# Mutating a minibinder against a DUF1292 domain-containing protein

The target was a DUF1292 domain-containing protein.

Target sequence: MSVSIKEAAMRRDEEGSYVGKTVFELEGHKAGYEINFFSKKGKDWDYSLSFADEPGSEELFLELDARLEEDDELFDLLLDAALDAEQA

Starting binder: QFLKDFFDLEQEIEFIFFNYLKIIRDLLRAIDDTDDIDELEEIKEFASILVEEMLIIIIKSGSDDESEEKFLYTAEIYERKIKKKAEEKLQ

Co-folded model of the target and the binder:
Amino acid sequence: MSVSIKEAAMRRDEEGSYVGKTVFELEGHKAGYEINFFSKKGKDWDYSLSFADEPGSEELFLELDARLEEDDELFDLLLDAALDAEQA
Amino acid sequence: QFLKDFFDLEQEIEFIFFNYLKIIRDLLRAIDDTDDIDELEEIKEFASILVEEMLIIIIKSGSDDESEEKFLYTAEIYERKIKKKAEEKLQ
Repeated sequence: MSVSIKEAAMRRDEEGSYVGKTVFELEGHKAGYEINFFSKKGKDWDYSLSFADEPGSEELFLELDARLEEDDELFDLLLDAALDAEQA
Repeated sequence: QFLKDFFDLEQEIEFIFFNYLKIIRDLLRAIDDTDDIDELEEIKEFASILVEEMLIIIIKSGSDDESEEKFLYTAEIYERKIKKKAEEKLQ
């Protein structure tokens, strides 16, 4: 499945925690997505998934959300895009 | 742009949403861990309260309407997931 990265960002807050995002599209999905990342130390990551702009299919959204928990390759691709965008 | 408006300890709107997602995950685990009908009904009601509280906080943060709609849609999806999961156990 082809992933197209549209936007990515990562920054550190005052406590040194990571706050980032990657906006992306998936082949076969009409809606674009945004994944947001949070980590206190950069090792254990919380994430949230949302539609990037207009909402699309809830079924596909939940399938993607479940896939992100199981597919480390996809998750790491999206997270690395945000990490690479960090301005040190 | 909305990153510039919350400006003390309140953090980015994404951080507010992350805190809600942590609570959502705890509710999903609590559903797995209980067969108590009263607890399951309380979890369903609490899920609705959380969405309402999150929306109030997001509006007060000064975020733009597009960001508010995006996170509200997402929060409602998770609310439905919690309620569906709890209702499946109640049946």

Every structure and every change in binding described here was predicted by computation, and none was measured.

## Where helix 1 meets the target's strands

The first candidate carried two mutations, L to I at position 21, in helix 1, and F to M at position 71, in helix 3. Together they seemed to help predicted binding. The leucine had rested against the target's S48, whereas the isoleucine only grazed Y47 and S48, and neither residue at position 71 kept up a contact. Elsewhere, the binder's I77 and Y78 reached the target's F51 and L62, its K70 gained a backbone hydrogen bond to A52, and its E14 no longer sat near the like-charged E34. The pair may have let the helices settle better, though neither mutation could be credited alone. This became the running best.

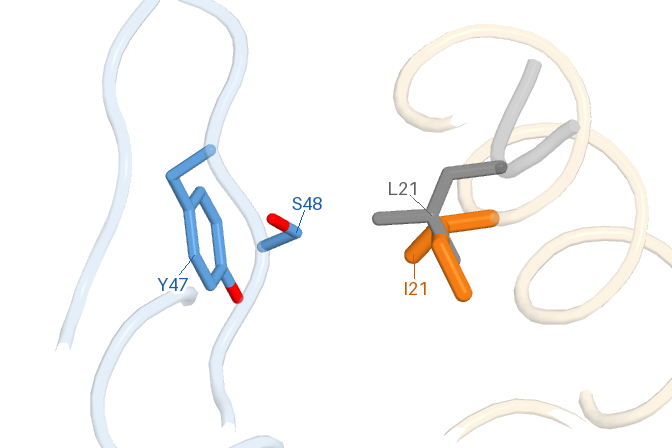
L to I at position 21, with the old side chain in gray, the new one in orange and the target's Y47 and S48 in blue. Dashes in these pictures mark polar contacts in a single prediction; a bond that most other predictions lack is treated as absent in the text.

Next came F to Y at position 18 with R to K at position 25, both in helix 1. Per the model, these probably left recognition of the target intact. The phenylalanine had lain across the target's N36, F37, F38, Y47 and S48. The tyrosine touched only F38 and D46, but hydrogen-bonded to the latter. The lysine, like the arginine, formed salt bridges with the target's D65 and E69 and a hydrogen bond to Y47. Keeping a ring and a positive charge may have been enough, and the running best stood.

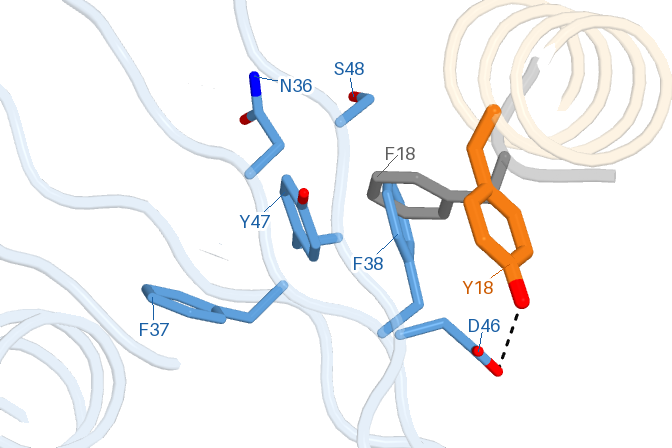
F to Y at position 18, with the target's N36, F37, F38, D46, Y47 and S48.

Then we had F to L at position 17 and R to K at position 29. Put simply, this binder was predicted to stick just as before. It lost both the ring's contact with the target's S48 and the arginine's salt bridge with E69, suggesting that neither was essential. The mutations were not kept.

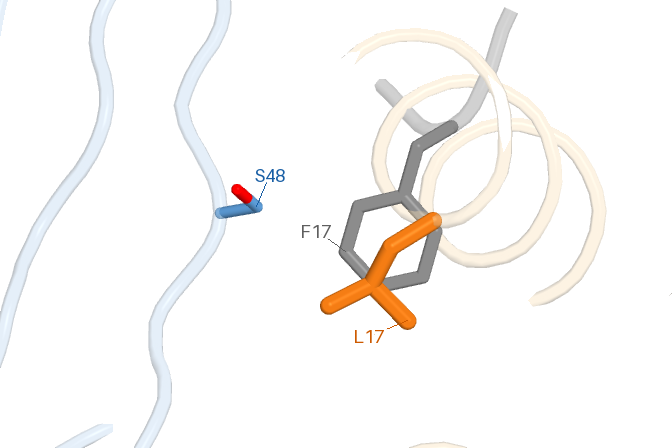
F to L at position 17, with the target's S48.

## Helix 1, between the target's acids and its strands

Take R to L at position 25. In the prediction, this variant seemed to bind less strongly than the running best. The arginine had lain against the target's Y47, hydrogen-bonded to its backbone and paired with D65 and E69. Leucine offers neither charge nor a side-chain hydrogen bond, and the model could no longer place the binder reliably. Since lysine had been tolerated, the likely requirement was a long, positive side chain. The arginine stayed.

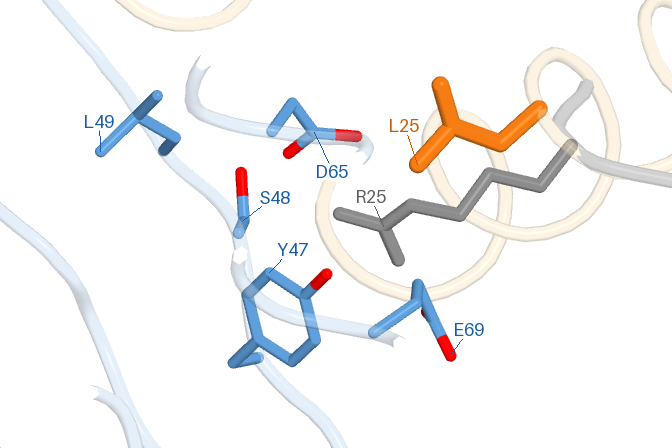
R to L at position 25, with the target's Y47, S48, L49, D65 and E69.

With F to Y at position 15, the binder was expected to grip about the same. Both rings leaned on the target's F38, so the added hydroxyl apparently made little difference. Phenylalanine was retained.

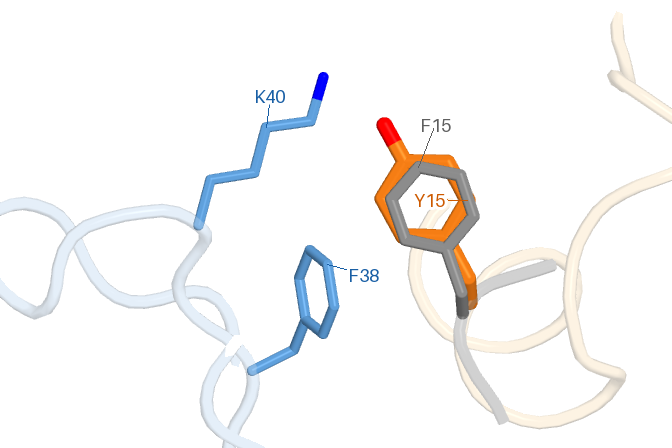
F to Y at position 15, with the target's F38 and K40.

The next candidate combined R to A at position 25 with R to W at position 80, in helix 3. The change hurt predicted binding badly and was dropped. It removed the salt bridges from R25 to the target's D65 and E69, and the one from R80 to E58. No trustworthy arrangement of the complex emerged, so the new contacts were unknown. Losing R25 was a plausible cause, although the bulky tryptophan may have contributed.

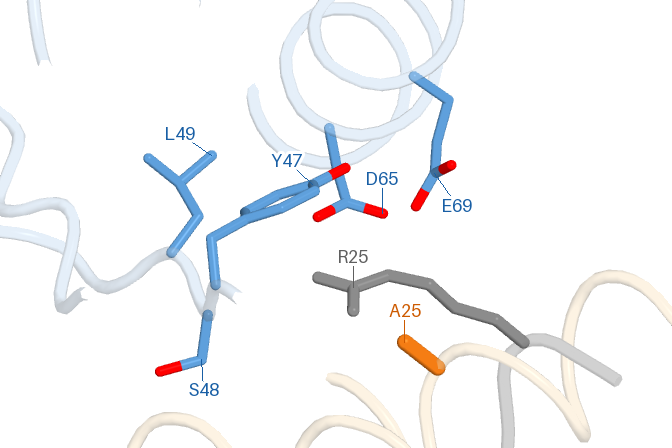
R to A at position 25, with the target's Y47, S48, L49, D65 and E69.

Now consider F to S at position 17. This seemed to do nothing to predicted binding. The serine made no lasting contact, and the binder shifted on the target. Its I21 settled against the target's N36, D46 and Y47, while its F15 left F38 and its F18 left N36 and F37. Those gains and losses may have balanced. As with leucine, the ring at position 17 appeared dispensable, and the running best was unchanged.

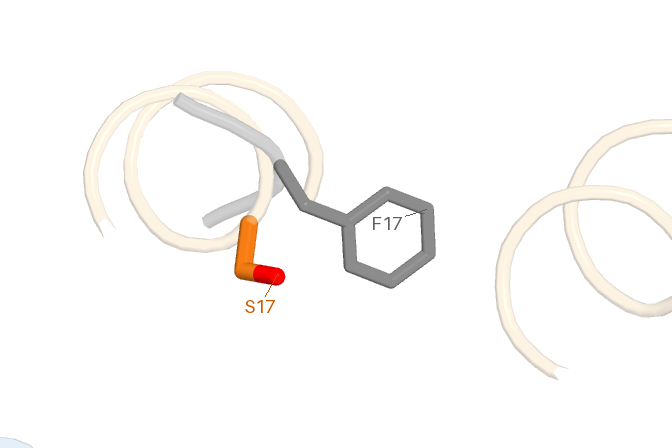
F to S at position 17, with the old binder laid onto the new pose and no target residue near enough to draw.

We then came to E to M at position 14, also in helix 1. Per the model, it probably enhanced recognition of the target. The glutamate had only brushed the target's R11 and V19. The methionine nestled against V19, and the binder's F18 added D46 to its contacts. A flexible, nonpolar side chain presumably suited the valine better than a carboxylate, which is costly to take out of water. This candidate became the running best.

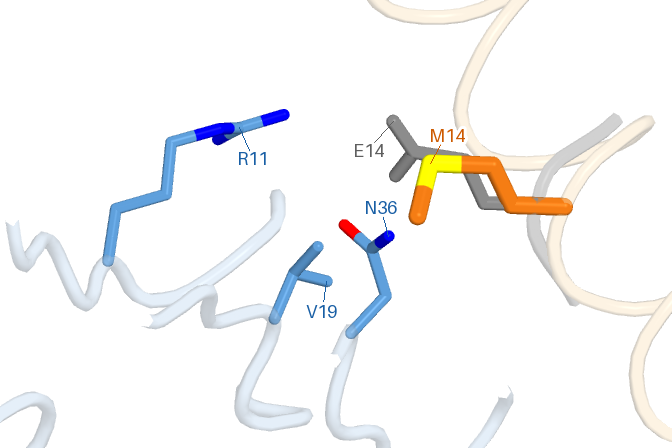
E to M at position 14, with the target's R11, V19 and N36.

## The middle of helix 1 and the acids facing helix 3

What about I to F at position 21? Put simply, it made the binder stick less tightly in the prediction. The ring pressed against the target's S48, which the isoleucine had hardly reached, and a salt bridge appeared between the binder's D5 and the target's K21. Those added contacts did not explain the loss. Perhaps the ring was too bulky for this spot, and the isoleucine stayed.

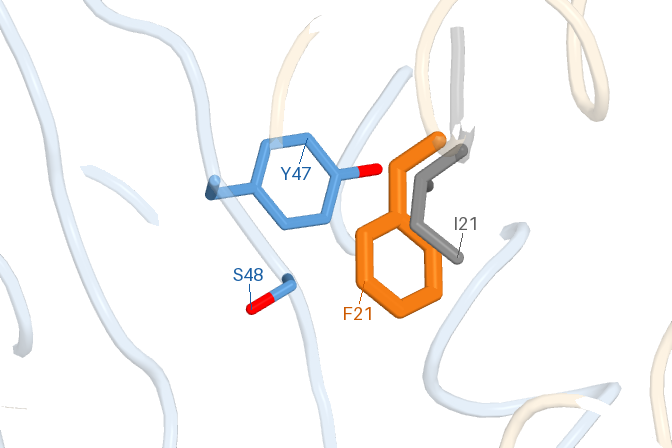
I to F at position 21, with the target's Y47 and S48.

One residue along was K to L at position 22. It seemed that this variant was a weaker predicted binder than the running best. Both side chains lay against the target's D46, but only lysine could form a salt bridge with it. That pointed to the charge as the useful part, and the lysine was kept.

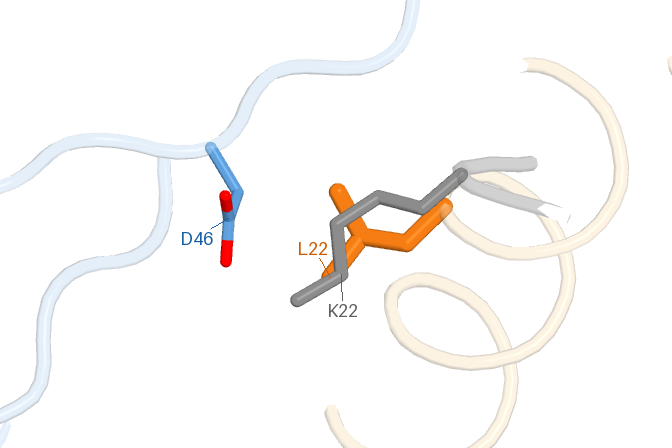
K to L at position 22, with the target's D46.

With R to Q at position 80, over in helix 3, the modelled grip was about the same. The salt bridge to the target's E58 disappeared, while the binder's D5 again paired with the target's K21. Either the new bridge compensated or the old one was worth little, so these charge pairs were apparently not all equally important. The running best stood.

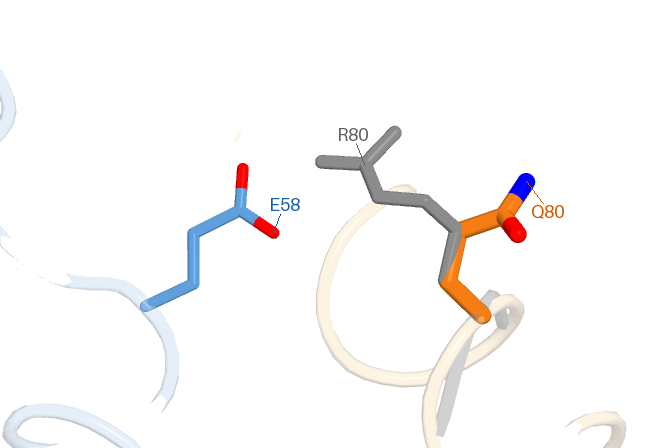
R to Q at position 80, with the target's E58.

Back in helix 1, the next mutation was I to Q at position 21. It hurt computed binding and was discarded. The glutamine touched the target's S48 and hydrogen-bonded to it, but the binder's R29, Y73 and I77 lost their links to the target's E69, E58 and F61, respectively. Together with the phenylalanine result, this suggested that a compact aliphatic residue here helped seat the binder, and that closer contact with S48 was no advantage in itself.

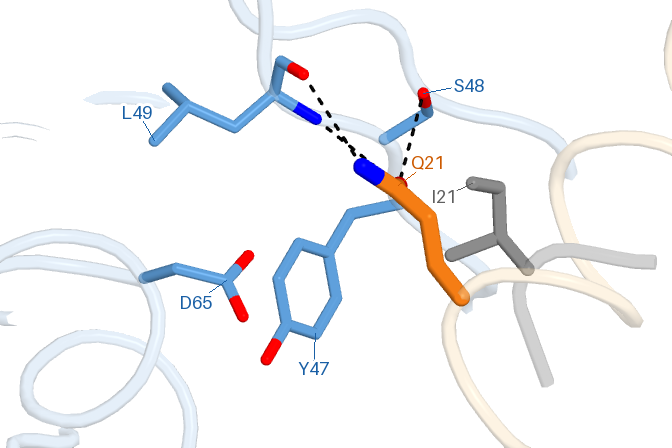
I to Q at position 21, with the target's Y47, S48, L49 and D65.

Then came E to D at position 66, in helix 3. The change seemed to leave predicted binding where it was. The glutamate had sat near the target's D53, acid beside acid, and the shorter aspartate had no steady partner. Any repulsion was probably mild, and the mutation was not adopted.

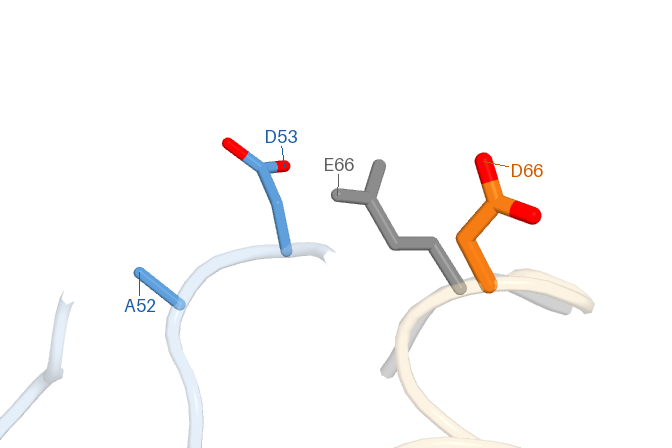
E to D at position 66, with the target's A52 and D53.

## The leading loop and the two contacting helices

The following candidate paired F to W at position 7, in the loop before helix 1, with F to H at position 18. Per the model, it probably impaired recognition of the target. The tryptophan still lay against the target's R11. The histidine kept F38, D46 and Y47, and hydrogen-bonded to the Y47 backbone, but gave up N36, F37 and S48. The binder's R29 and Y73 also lost their polar links to the target's E69 and E58. A smaller, more polar ring may have covered the strands less well, though the two mutations could not be separated. Neither was kept.

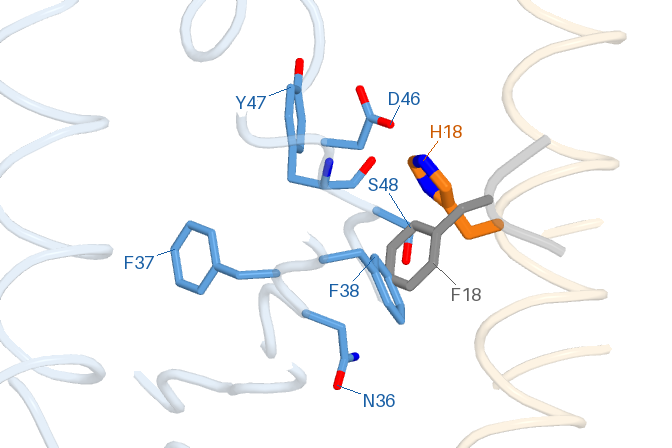
F to H at position 18, with the target's N36, F37, F38, D46, Y47 and S48.

Next was S to L at position 67, in helix 3. Put simply, the binder was predicted to stick far more tightly. Neither serine nor leucine had a steady contact with the target, and the only change noted was the loss of the hydrogen bond from the binder's K70 to the backbone of the target's A52. The contacts therefore did not explain the gain. Leucine favors helices and might have steadied the binder's own fold, but that was conjecture. This became the running best.

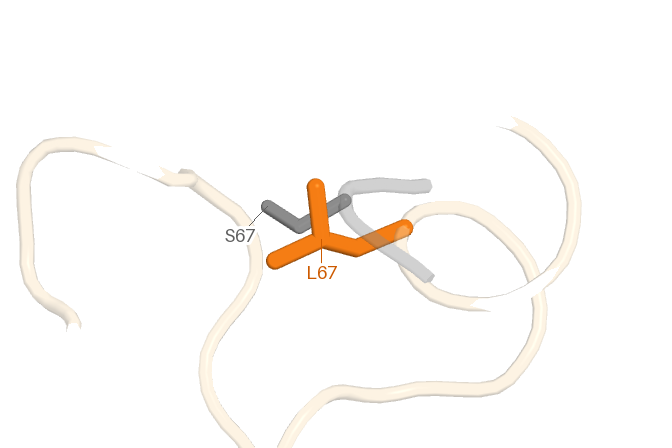
S to L at position 67, with no target residue near enough to draw.

In the loop, we had D to N at position 8. This variant seemed, in the model, to bind about as strongly as the running best. Both residues only skimmed the target's R11, so the charge apparently added little, although the binder's Q11 did slip away from the target's F38. The aspartate remained.

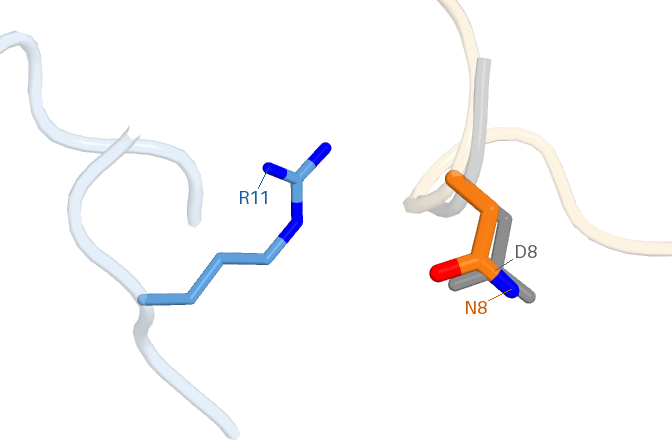
D to N at position 8, with the target's R11.

With Q to N at position 11 and F to R at position 18, both in helix 1, the binder's predicted grip was far worse. The asparagine touched the target's V19 in place of D13 and F38. The arginine gained a salt bridge with D46, but otherwise reached only F38. The binder's M14 and F17 picked up contacts, while its F6 lost the target's N36 and its F7 lost A9 and M10. The new charge pair evidently could not offset the disruption, whichever mutation caused more of it, and both were dropped.

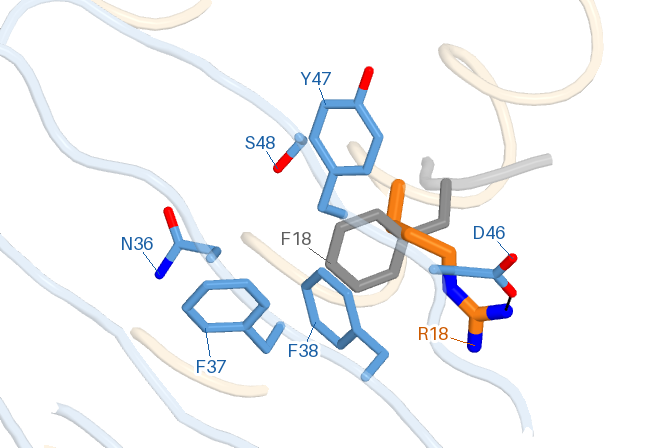
F to R at position 18, with the target's N36, F37, F38, D46, Y47 and S48.

Then there was F to L at position 18 on its own. This hurt predicted binding, and the phenylalanine stayed. Leucine held the target's F38, D46, Y47 and S48 but missed N36 and F37, and a new contact between the binder's M14 and the target's F38 did not make up for it. Being nonpolar was apparently not enough. Of the replacements tried here, only tyrosine had been tolerated, which suggested a need for a large aromatic ring.

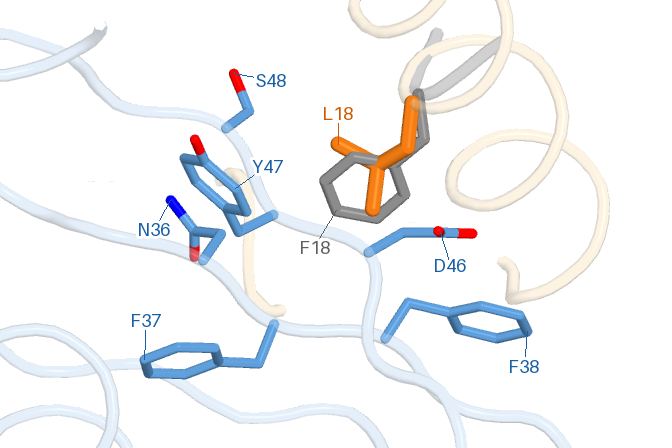
F to L at position 18, with the target's N36, F37, F38, D46, Y47 and S48.

## The whole interface

The best design overall carried L to I at position 21, F to M at position 71, E to M at position 14 and S to L at position 67. It was predicted to bind far better than the starting binder, with a confidently modelled interface.

Final binder: QFLKDFFDLEQEIMFIFFNYIKIIRDLLRAIDDTDDIDELEEIKEFASILVEEMLIIIIKSGSDDELEEKMLYTAEIYERKIKKKAEEKLQ

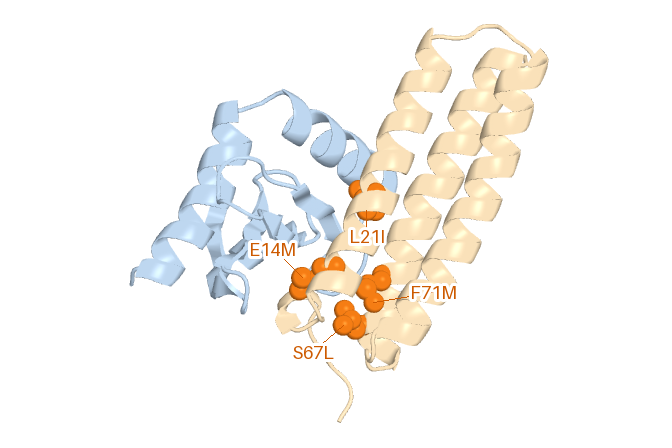
The whole final complex, with the target in pale blue, the binder in pale orange and side chains that differ from the start as orange spheres.

So what did this target want? On its strands, the predictions favored a large aromatic ring at binder position 18 and a nonpolar side chain at position 14, against the target's V19. The binder's F6, F7, Q11 and F15 extended that surface. They also favored a positive charge at position 22, facing the target's D46, and a long, positive side chain at position 25, facing D65 and E69.

On helix 3, the binder's Y73, I77, Y78 and K81 covered the target's F51, P55, E58, F61, L62 and D65, and its K70 paired with E34, though none of these was tested by mutation. Positions 17, 29 and 80 were more forgiving. Away from direct contact, the predictions favored isoleucine at 21 and leucine at 67, with methionine at 71 never judged alone. They argued against neutralizing position 22 or 25, giving up the large ring at 18, or putting a bulky or polar residue at 21 to gain a contact.